# Substitutions in a minibinder against molybdenum cofactor sulfurase

Target, molybdenum cofactor sulfurase (possibly a single domain): MQAGTLAAIWRYPVKALRAEPLAAAAILADGLEGDRTAALVVQTPDHTRAGKPFRGKESPRLHLTADPQTAIAEAAGARVGIALDRTQPRWFDARPVSVLFDLWVRDVEALVGDALDPLRWRPNLFVTAAPSFALREPQLVGAALQCGAVALRVVDTIDRCVTPNYDVVTGESDARVLREVAQQRGNVVGVYCEVVTPGTVRAGDAVTLG

Starting binder, 74 residues: MYERKRKAVERLEEEAERLIARLRRARRSGDRSEQRRLVRRIASLNDQIFSLLLYLMFLEAYYARRRRSRRRRR

Structure prediction before any mutation:
Amino acid sequence: MQAGTLAAIWRYPVKALRAEPLAAAAILADGLEGDRTAALVVQTPDHTRAGKPFRGKESPRLHLTADPQTAIAEAAGARVGIALDRTQPRWFDARPVSVLFDLWVRDVEALVGDALDPLRWRPNLFVTAAPSFALREPQLVGAALQCGAVALRVVDTIDRCVTPNYDVVTGESDARVLREVAQQRGNVVGVYCEVVTPGTVRAGDAVTLG
Amino acid sequence: MYERKRKAVERLEEEAERLIARLRRARRSGDRSEQRRLVRRIASLNDQIFSLLLYLMFLEAYYARRRRSRRRRR
């Protein structure tokens, strides 16, 4: 069944930092090539996150920069030492690939009453749904998604934290965003996938539900 | 005060993670009443976490300005 068209591809070379748009991406067995291959790890010994990644919820400004040194300087101003760490192959929150359909963003927009940038949800693959596609995230768990030669299996819905409340251009806060998602969508926007068949995806590729 | 509130955020986040784990179990079992209860509790925790994070950002800016003012007066 046709589900849609791949409209955008994003990766996040440093966890929590700004998205990198791609026209095409290699999807490896463990995720998009170059996705979350680095993180900023908390160095401050007394911090409750010492030894753990600094996250997008910690600052509305992390997703505004692609430069780790800018993020390090800003965290130091808030008395948190962080350092770039490339010693692990991946720094995922849960799963290697996230998929977002535009109709799910439109659902949240309708609840909030304003336009919302899809990058609030930090997807890897952003899909424009086919006119016949009306499924919501819980209905996709267990399903197969095919995009070009790549096959993905939807393994879970994505439960959201406060990070989507931050505007991706300005850093301004909008608490309505998460409030509506929690109250009206069971705290879910988007799906996590595991990679079944690696390959290359390109913007414009058809996405089919198996 | 700042550090105590930071630790409170971490404790609330740990509780939210525990509730999300319970929510996932309720989804698998089909217990819709439990799912609705957990979603409301998670929503409440998320509001508290976000309010605290915004307040911590205010405190960071406030104390940074106070330190700069004290240095200039010297």

The site combined charged and nonpolar surfaces. Binder helix 1 ran past the target's basic Arg55 and Lys57 toward its acidic strand residues Asp156 and Asp159. Helix 2 lay against target residues including Val162, Tyr166, Leu178 and Gly186.

All structures and outcomes here are model predictions, untested by experiment. Each mutant was compared with the reference, the best design up to that point, which was initially the starting binder.

## Mutant 1

The helix 2 substitution p.Met57Ile was computed to be favorable. Methionine had rested against target Pro60 and Tyr166, whereas the shorter, branched isoleucine reached only Pro60. Binder Ile49 gained a contact with target Val162, but this exchange did not clearly explain the improvement. The mutant became the reference.

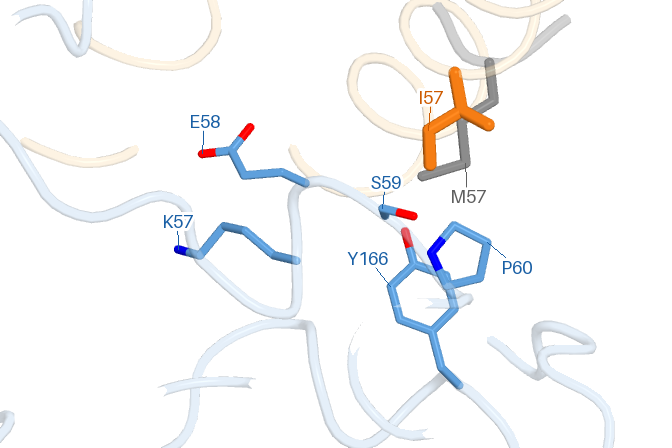
The p.Met57Ile site, with the old side chain gray, the new one orange, and target residues including Pro60 and Tyr166 blue. Dashes in these pictures mark polar contacts in a single prediction; the description keeps to bonds found in a majority of the models.

## Mutant 2

Together, p.Arg6Gln in helix 1 and p.Leu53Phe in helix 2 were computed to be unfavorable. Neutral Gln6 gave up arginine's salt bridge to target Glu58 and only grazed target His47 and Thr48. Binder Glu10 also lost its bridge to target Arg55. Phe53 extended leucine's contact with target Lys57 to Glu58 and Val162, but the lost charge pairs may have mattered more. The reference was kept.

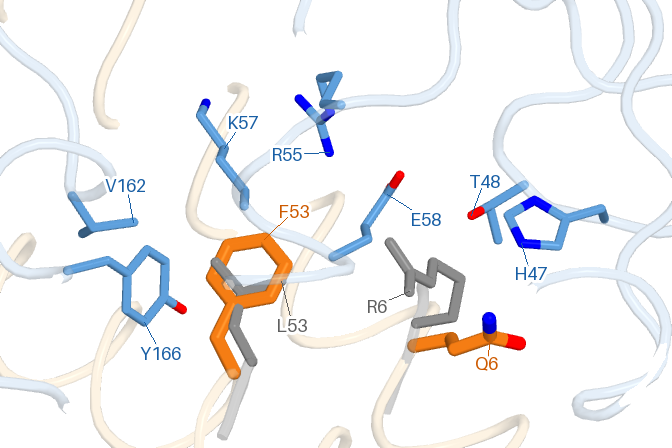
Substitutions p.Arg6Gln and p.Leu53Phe near target His47, Thr48, Lys57, Glu58 and Val162.

## Mutant 3

Three helix 2 substitutions, p.Asp47Ser, p.Ile49Leu and p.Phe50Gln, were computed to be strongly unfavorable and were discarded. The mutant could not be placed reliably on the target. In the reference, Asp47 had paired with target Arg179, Ile49 had touched target Val162, and Phe50 had nestled among target Val162, Asn165, Tyr166, Ser173 and Ala175. Polar glutamine would probably replace that ring poorly, although its effect was not isolated.

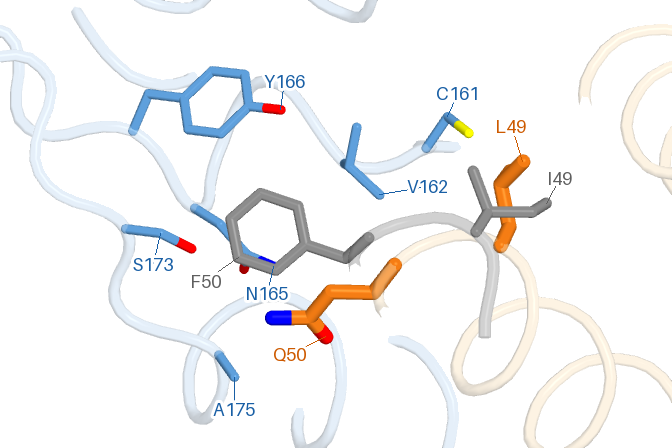
Substitutions p.Ile49Leu and p.Phe50Gln with target residues including Val162, Asn165 and Tyr166.

## Mutant 4

Combining p.Glu3Tyr in helix 1 with p.Val39Leu in helix 2 was computed to be favorable, giving a new reference. Tyr3 only brushed target Asp46 and Thr48, though it removed a negative charge near that aspartate. Leu39 retained valine's contact with target Gly186 but not Gln183, and binder Glu10 lost its contacts with target Thr48 and Arg55. These changes offered no clear explanation for the gain.

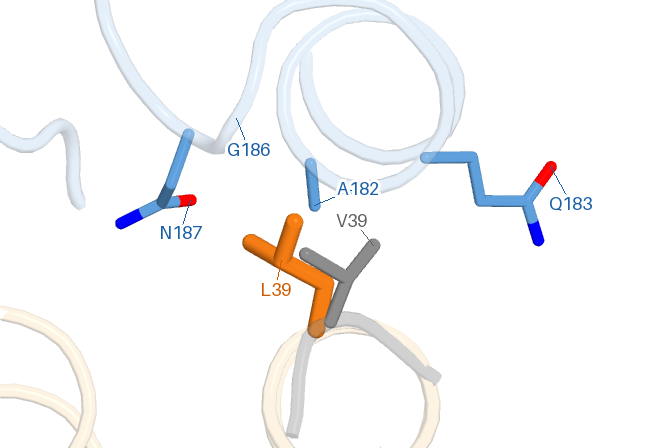
Substitution p.Val39Leu beside target Ala182, Gln183, Gly186 and Asn187.

## Mutant 5

The pair p.Leu23Ile (helix 1) and p.Leu54Met (helix 2) was computed to be roughly neutral, so the reference stood. Position 23 lost an already marginal contact, and position 54 shifted from target Ser173 to Tyr166. Binder Ala43 gained a contact with target Gln183, while binder Arg27 and Ile49 lost theirs with target Asp159 and Val162, respectively. Gains and losses may have balanced.

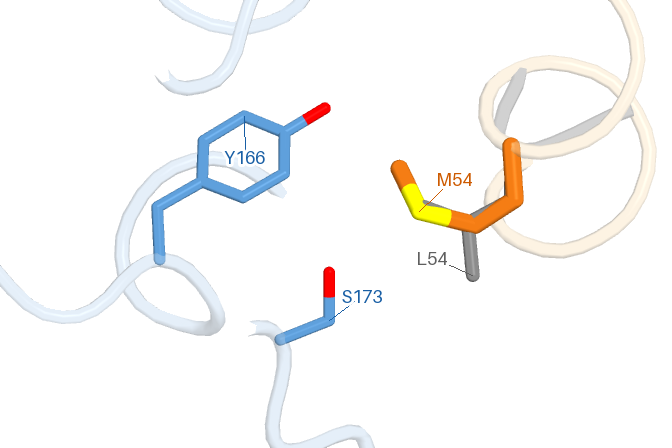
Substitution p.Leu54Met beside target Tyr166 and Ser173.

## Mutant 6

A favorable effect was computed for p.Arg24Lys in helix 1, p.Ala43Leu in helix 2 and p.Arg67Gly in the tail, and all three were carried forward. Lys24 kept arginine's salt bridge to target Asp156 but not to Asp159. Where alanine had scarcely reached the target, Leu43 lay against its helical residues Arg179, Ala182 and Gln183. Gly67 sacrificed a hydrogen bond to the target Gly77 backbone but removed a positive charge near target Arg79.

Elsewhere, binder Tyr2 gained contacts with target His47 and Arg79, including a hydrogen bond to the histidine, while binder Ile49 and Ile57 lost contacts. Added packing and reduced repulsion were both plausible contributors.

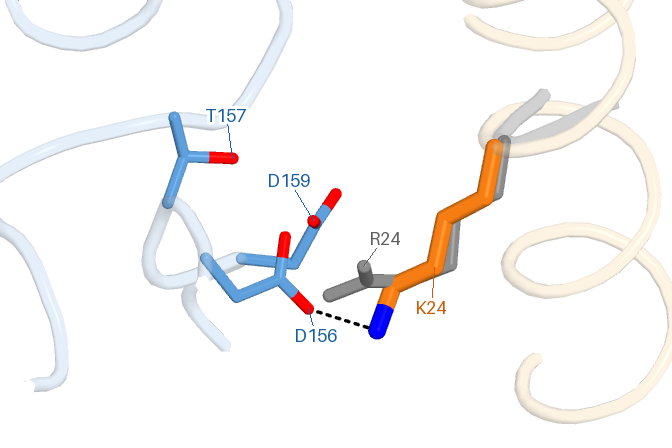
Substitution p.Arg24Lys facing target Asp156, Thr157 and Asp159.

## Mutant 7

In helix 1, p.Lys7Glu with p.Glu13Ile was computed to be strongly unfavorable, leaving the reference unchanged. Lys7 had leaned on target Thr48, and Glu13 had bridged target Arg55 and Lys57. The binder adopted another pose, in which neither replacement made lasting contact. Isoleucine could not pair with the two basic residues, a possible cause of the shift.

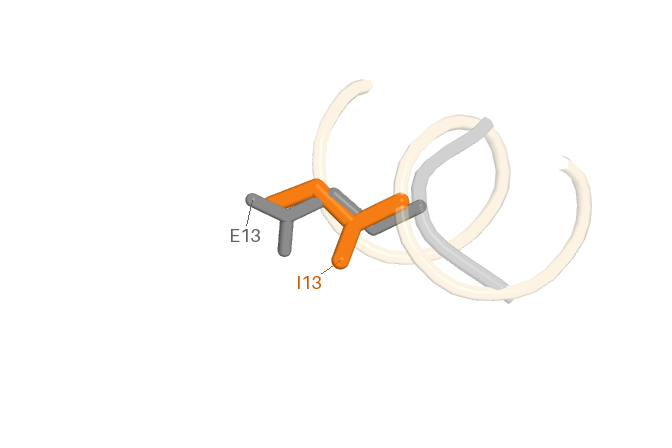
Substitution p.Glu13Ile, with the reference overlaid on the mutant's pose and no target residue near enough to draw.

## Mutant 8

The set p.Ile20Thr (helix 1), p.Leu39Ala (helix 2) and p.Arg71Ala (tail) was also computed to be highly unfavorable and was dropped. Thr20 still touched target Asp159, and position 71 had no persistent contact in either form. Ala39, however, lost leucine's packing against target Gly186 and Asn187 and merely grazed Ala182, suggesting that this loop needed a bulkier partner.

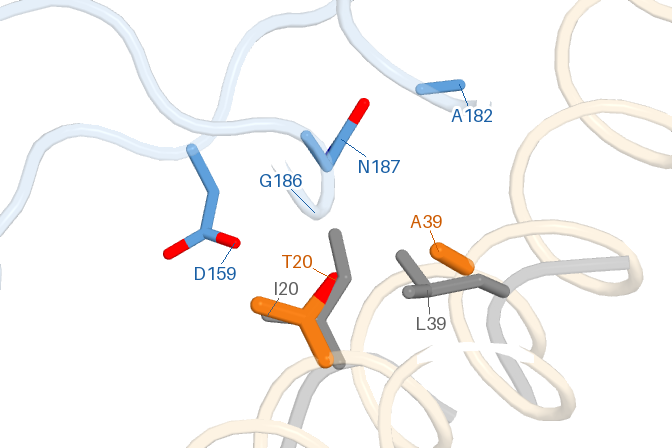
Substitutions p.Ile20Thr and p.Leu39Ala with target Asp159, Ala182, Gly186 and Asn187.

## Mutant 9

For p.Lys7Asp and p.Arg27Lys in helix 1, with p.Ala64Met in helix 2, the computed effect was strongly unfavorable. Lys27 preserved arginine's hydrogen bond to the target Gly186 backbone but lost its salt bridge to target Asp159, which binder Lys24 took up. Binder Tyr2 lost its contacts with target His47 and Arg79. Asp7 hydrogen-bonded to target Thr48 and Met64 reached target Gly77, but the new contacts apparently did not compensate. The reference remained.

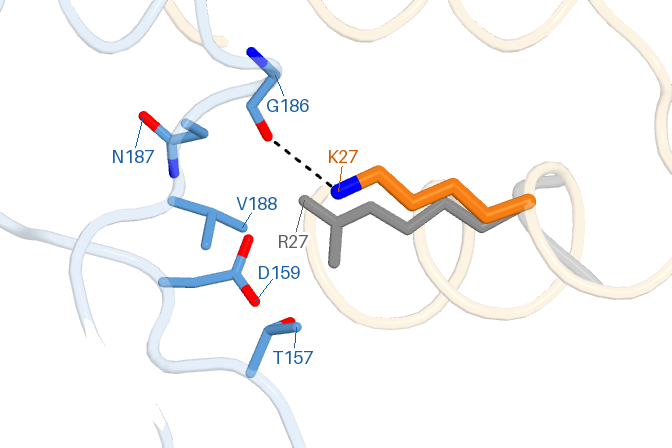
Substitution p.Arg27Lys among target residues including Asp159 and Gly186.

## Mutant 10

Introducing p.Ile20Lys and p.Arg27Leu in helix 1 and p.Asn46Phe in helix 2 was computed to be very unfavorable, and none was retained. Ile20 and Arg27 had both engaged target Asp159, while Asn46 had sat against target Val162 and Leu178. The pose changed, leaving all three positions without a stable partner. Leucine lacked arginine's charge and hydrogen-bond donors, but any of the substitutions could have contributed.

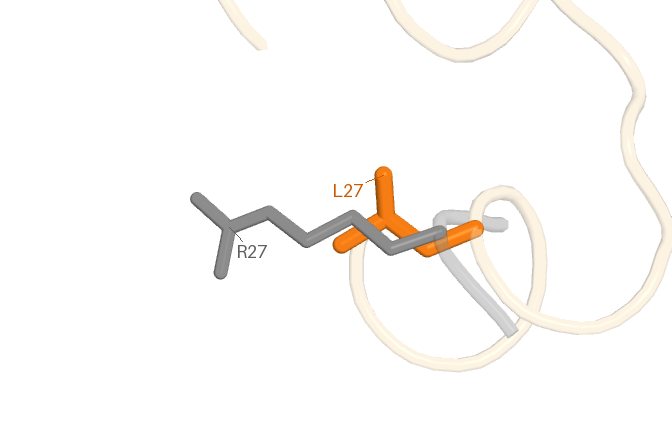
Substitution p.Arg27Leu, with the reference superimposed on the mutant's pose and no target residue within drawing range.

## Mutant 11

On its own, p.Glu13Leu in helix 1 was computed to be strongly unfavorable and was rejected. The salt bridges to target Arg55 and Lys57 disappeared, and the binder moved to a different pose. Because nothing else had been substituted, this was the clearest evidence for the importance of Glu13, whose carboxylate probably anchored the helix to the basic patch.

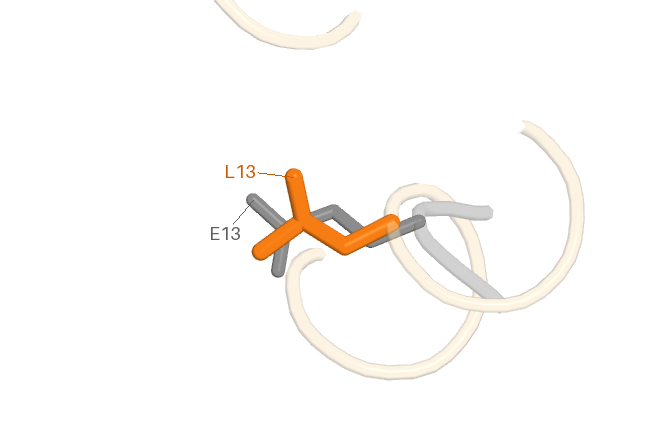
Substitution p.Glu13Leu, with the reference laid over the mutant's pose and no target residue close enough to show.

## Mutant 12

A large unfavorable effect was computed for p.Arg27Gln (helix 1) with p.Ile42Phe (helix 2), so the reference was kept. No dependable pose emerged. Ile42 had only skimmed target Asn187, whereas Arg27 had linked target Asp159 and Gly186. Shorter, uncharged glutamine could not supply the salt bridge, although crowding by phenylalanine was also possible.

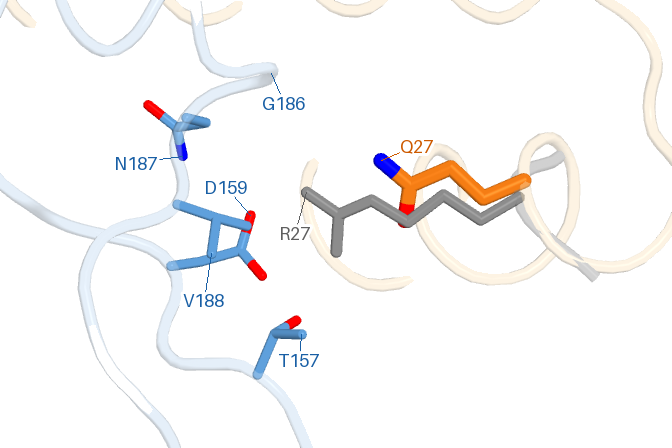
Substitution p.Arg27Gln, overlaid on the reference pose near target Asp159, Gly186 and Asn187.

## Mutant 13

Although chemically conservative, p.Glu13Gln (helix 1) and p.Phe50Tyr (helix 2) were together computed to be strongly unfavorable and were not kept. The mutant's placement was uncertain. Glutamine resembled glutamate in shape but offered no charge to target Arg55 and Lys57. That loss might have sufficed, so the fit of tyrosine's hydroxyl near target Val162 and Tyr166 remained unresolved.

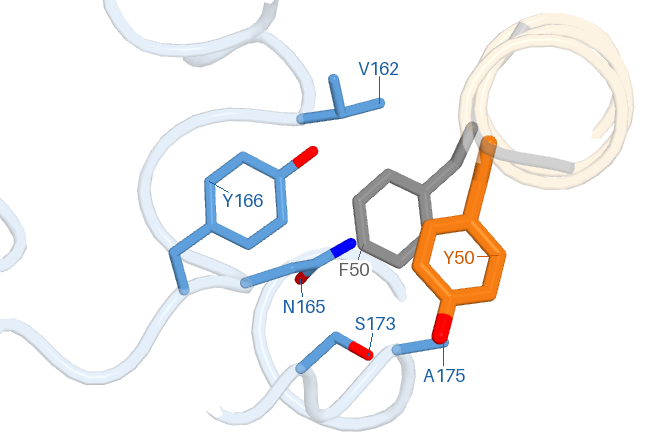
Substitution p.Phe50Tyr, placed on the reference pose among target Val162, Asn165, Tyr166, Ser173 and Ala175.

## Mutant 14

The helix 1 pair p.Glu13Trp and p.Arg27Asn was computed to be highly unfavorable, and the reference stood. The binder settled elsewhere, with neither new residue consistently touching the target. Both replacements were neutral, so the helix had presumably lost its hold on the target's basic patch and on target Asp159 at once.

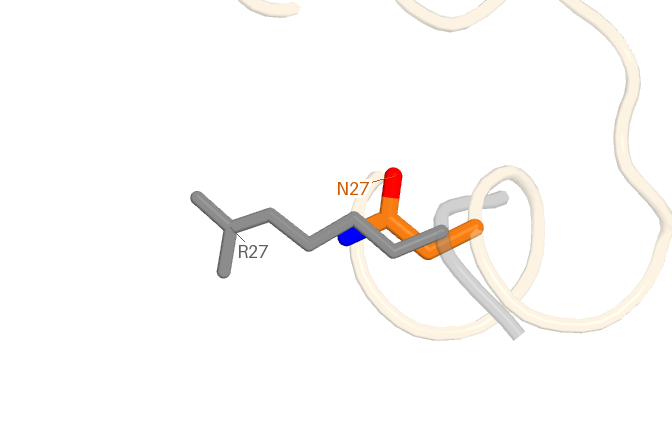
Substitution p.Arg27Asn, with the reference aligned to the mutant's pose and no target residue near enough to include.

## Mutant 15

With p.Lys7Asn and p.Glu13Lys in helix 1 and p.Leu54Val in helix 2, the computed effect was strongly unfavorable, and the mutant was set aside. In an altered pose, positions 7 and 13 lost their target partners, and Val54 grazed target Pro21 instead of Tyr166 and Ser173. In the original pose, Lys13 would probably have been repelled by target Arg55 and Lys57.

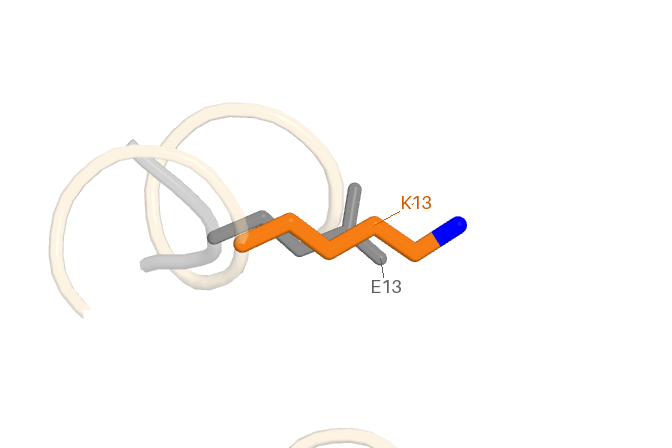
Substitution p.Glu13Lys, with the reference overlaid on the mutant's pose and no target residue close enough to draw.

## The resulting design

The best design was mutant 6: MYYRKRKAVERLEEEAERLIARLKRARRSGDRSEQRRLLRRILSLNDQIFSLLLYLIFLEAYYARRGRSRRRRR

It carried p.Glu3Tyr, p.Arg24Lys, p.Val39Leu, p.Ala43Leu, p.Met57Ile and p.Arg67Gly. It was computed to be far more favorable than the starting binder, with a confidently modelled interface.

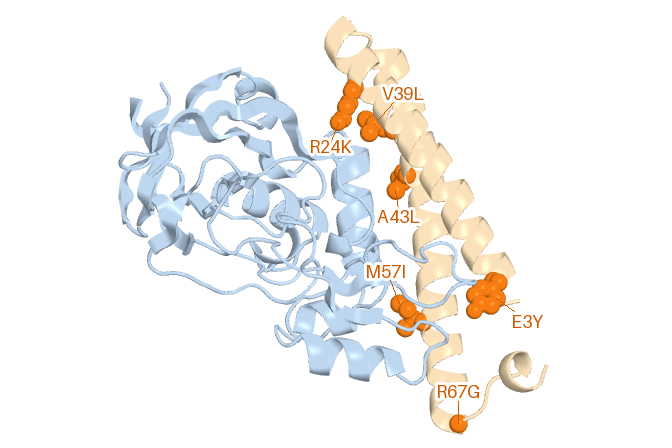
The final complex, with the target pale blue, the binder pale orange, and side chains that differ from the start as orange spheres.

## What the predictions favored

On binder helix 1, the predictions favored complementary charges: Glu13 against target Arg55 and Lys57, Arg27 spanning target Asp159 and the Gly186 backbone, and a basic residue at 24 facing target Asp156. Binder Arg6 added a bridge to target Glu58.

On helix 2, they favored nonpolar packing: Phe50 in the patch around target Val162 and Tyr166, Leu39 against the target's Gly186 loop, Leu43 against the helix bearing target Ala182, and isoleucine over methionine at 57.

The changes to avoid were removing or reversing the charge at binder position 13, replacing Arg27 or Phe50, shrinking Leu39, and perhaps placing positive tail charge near target Arg79. Only the preferences at positions 13 and 57 were supported by single substitutions; the others were inferred from combined changes.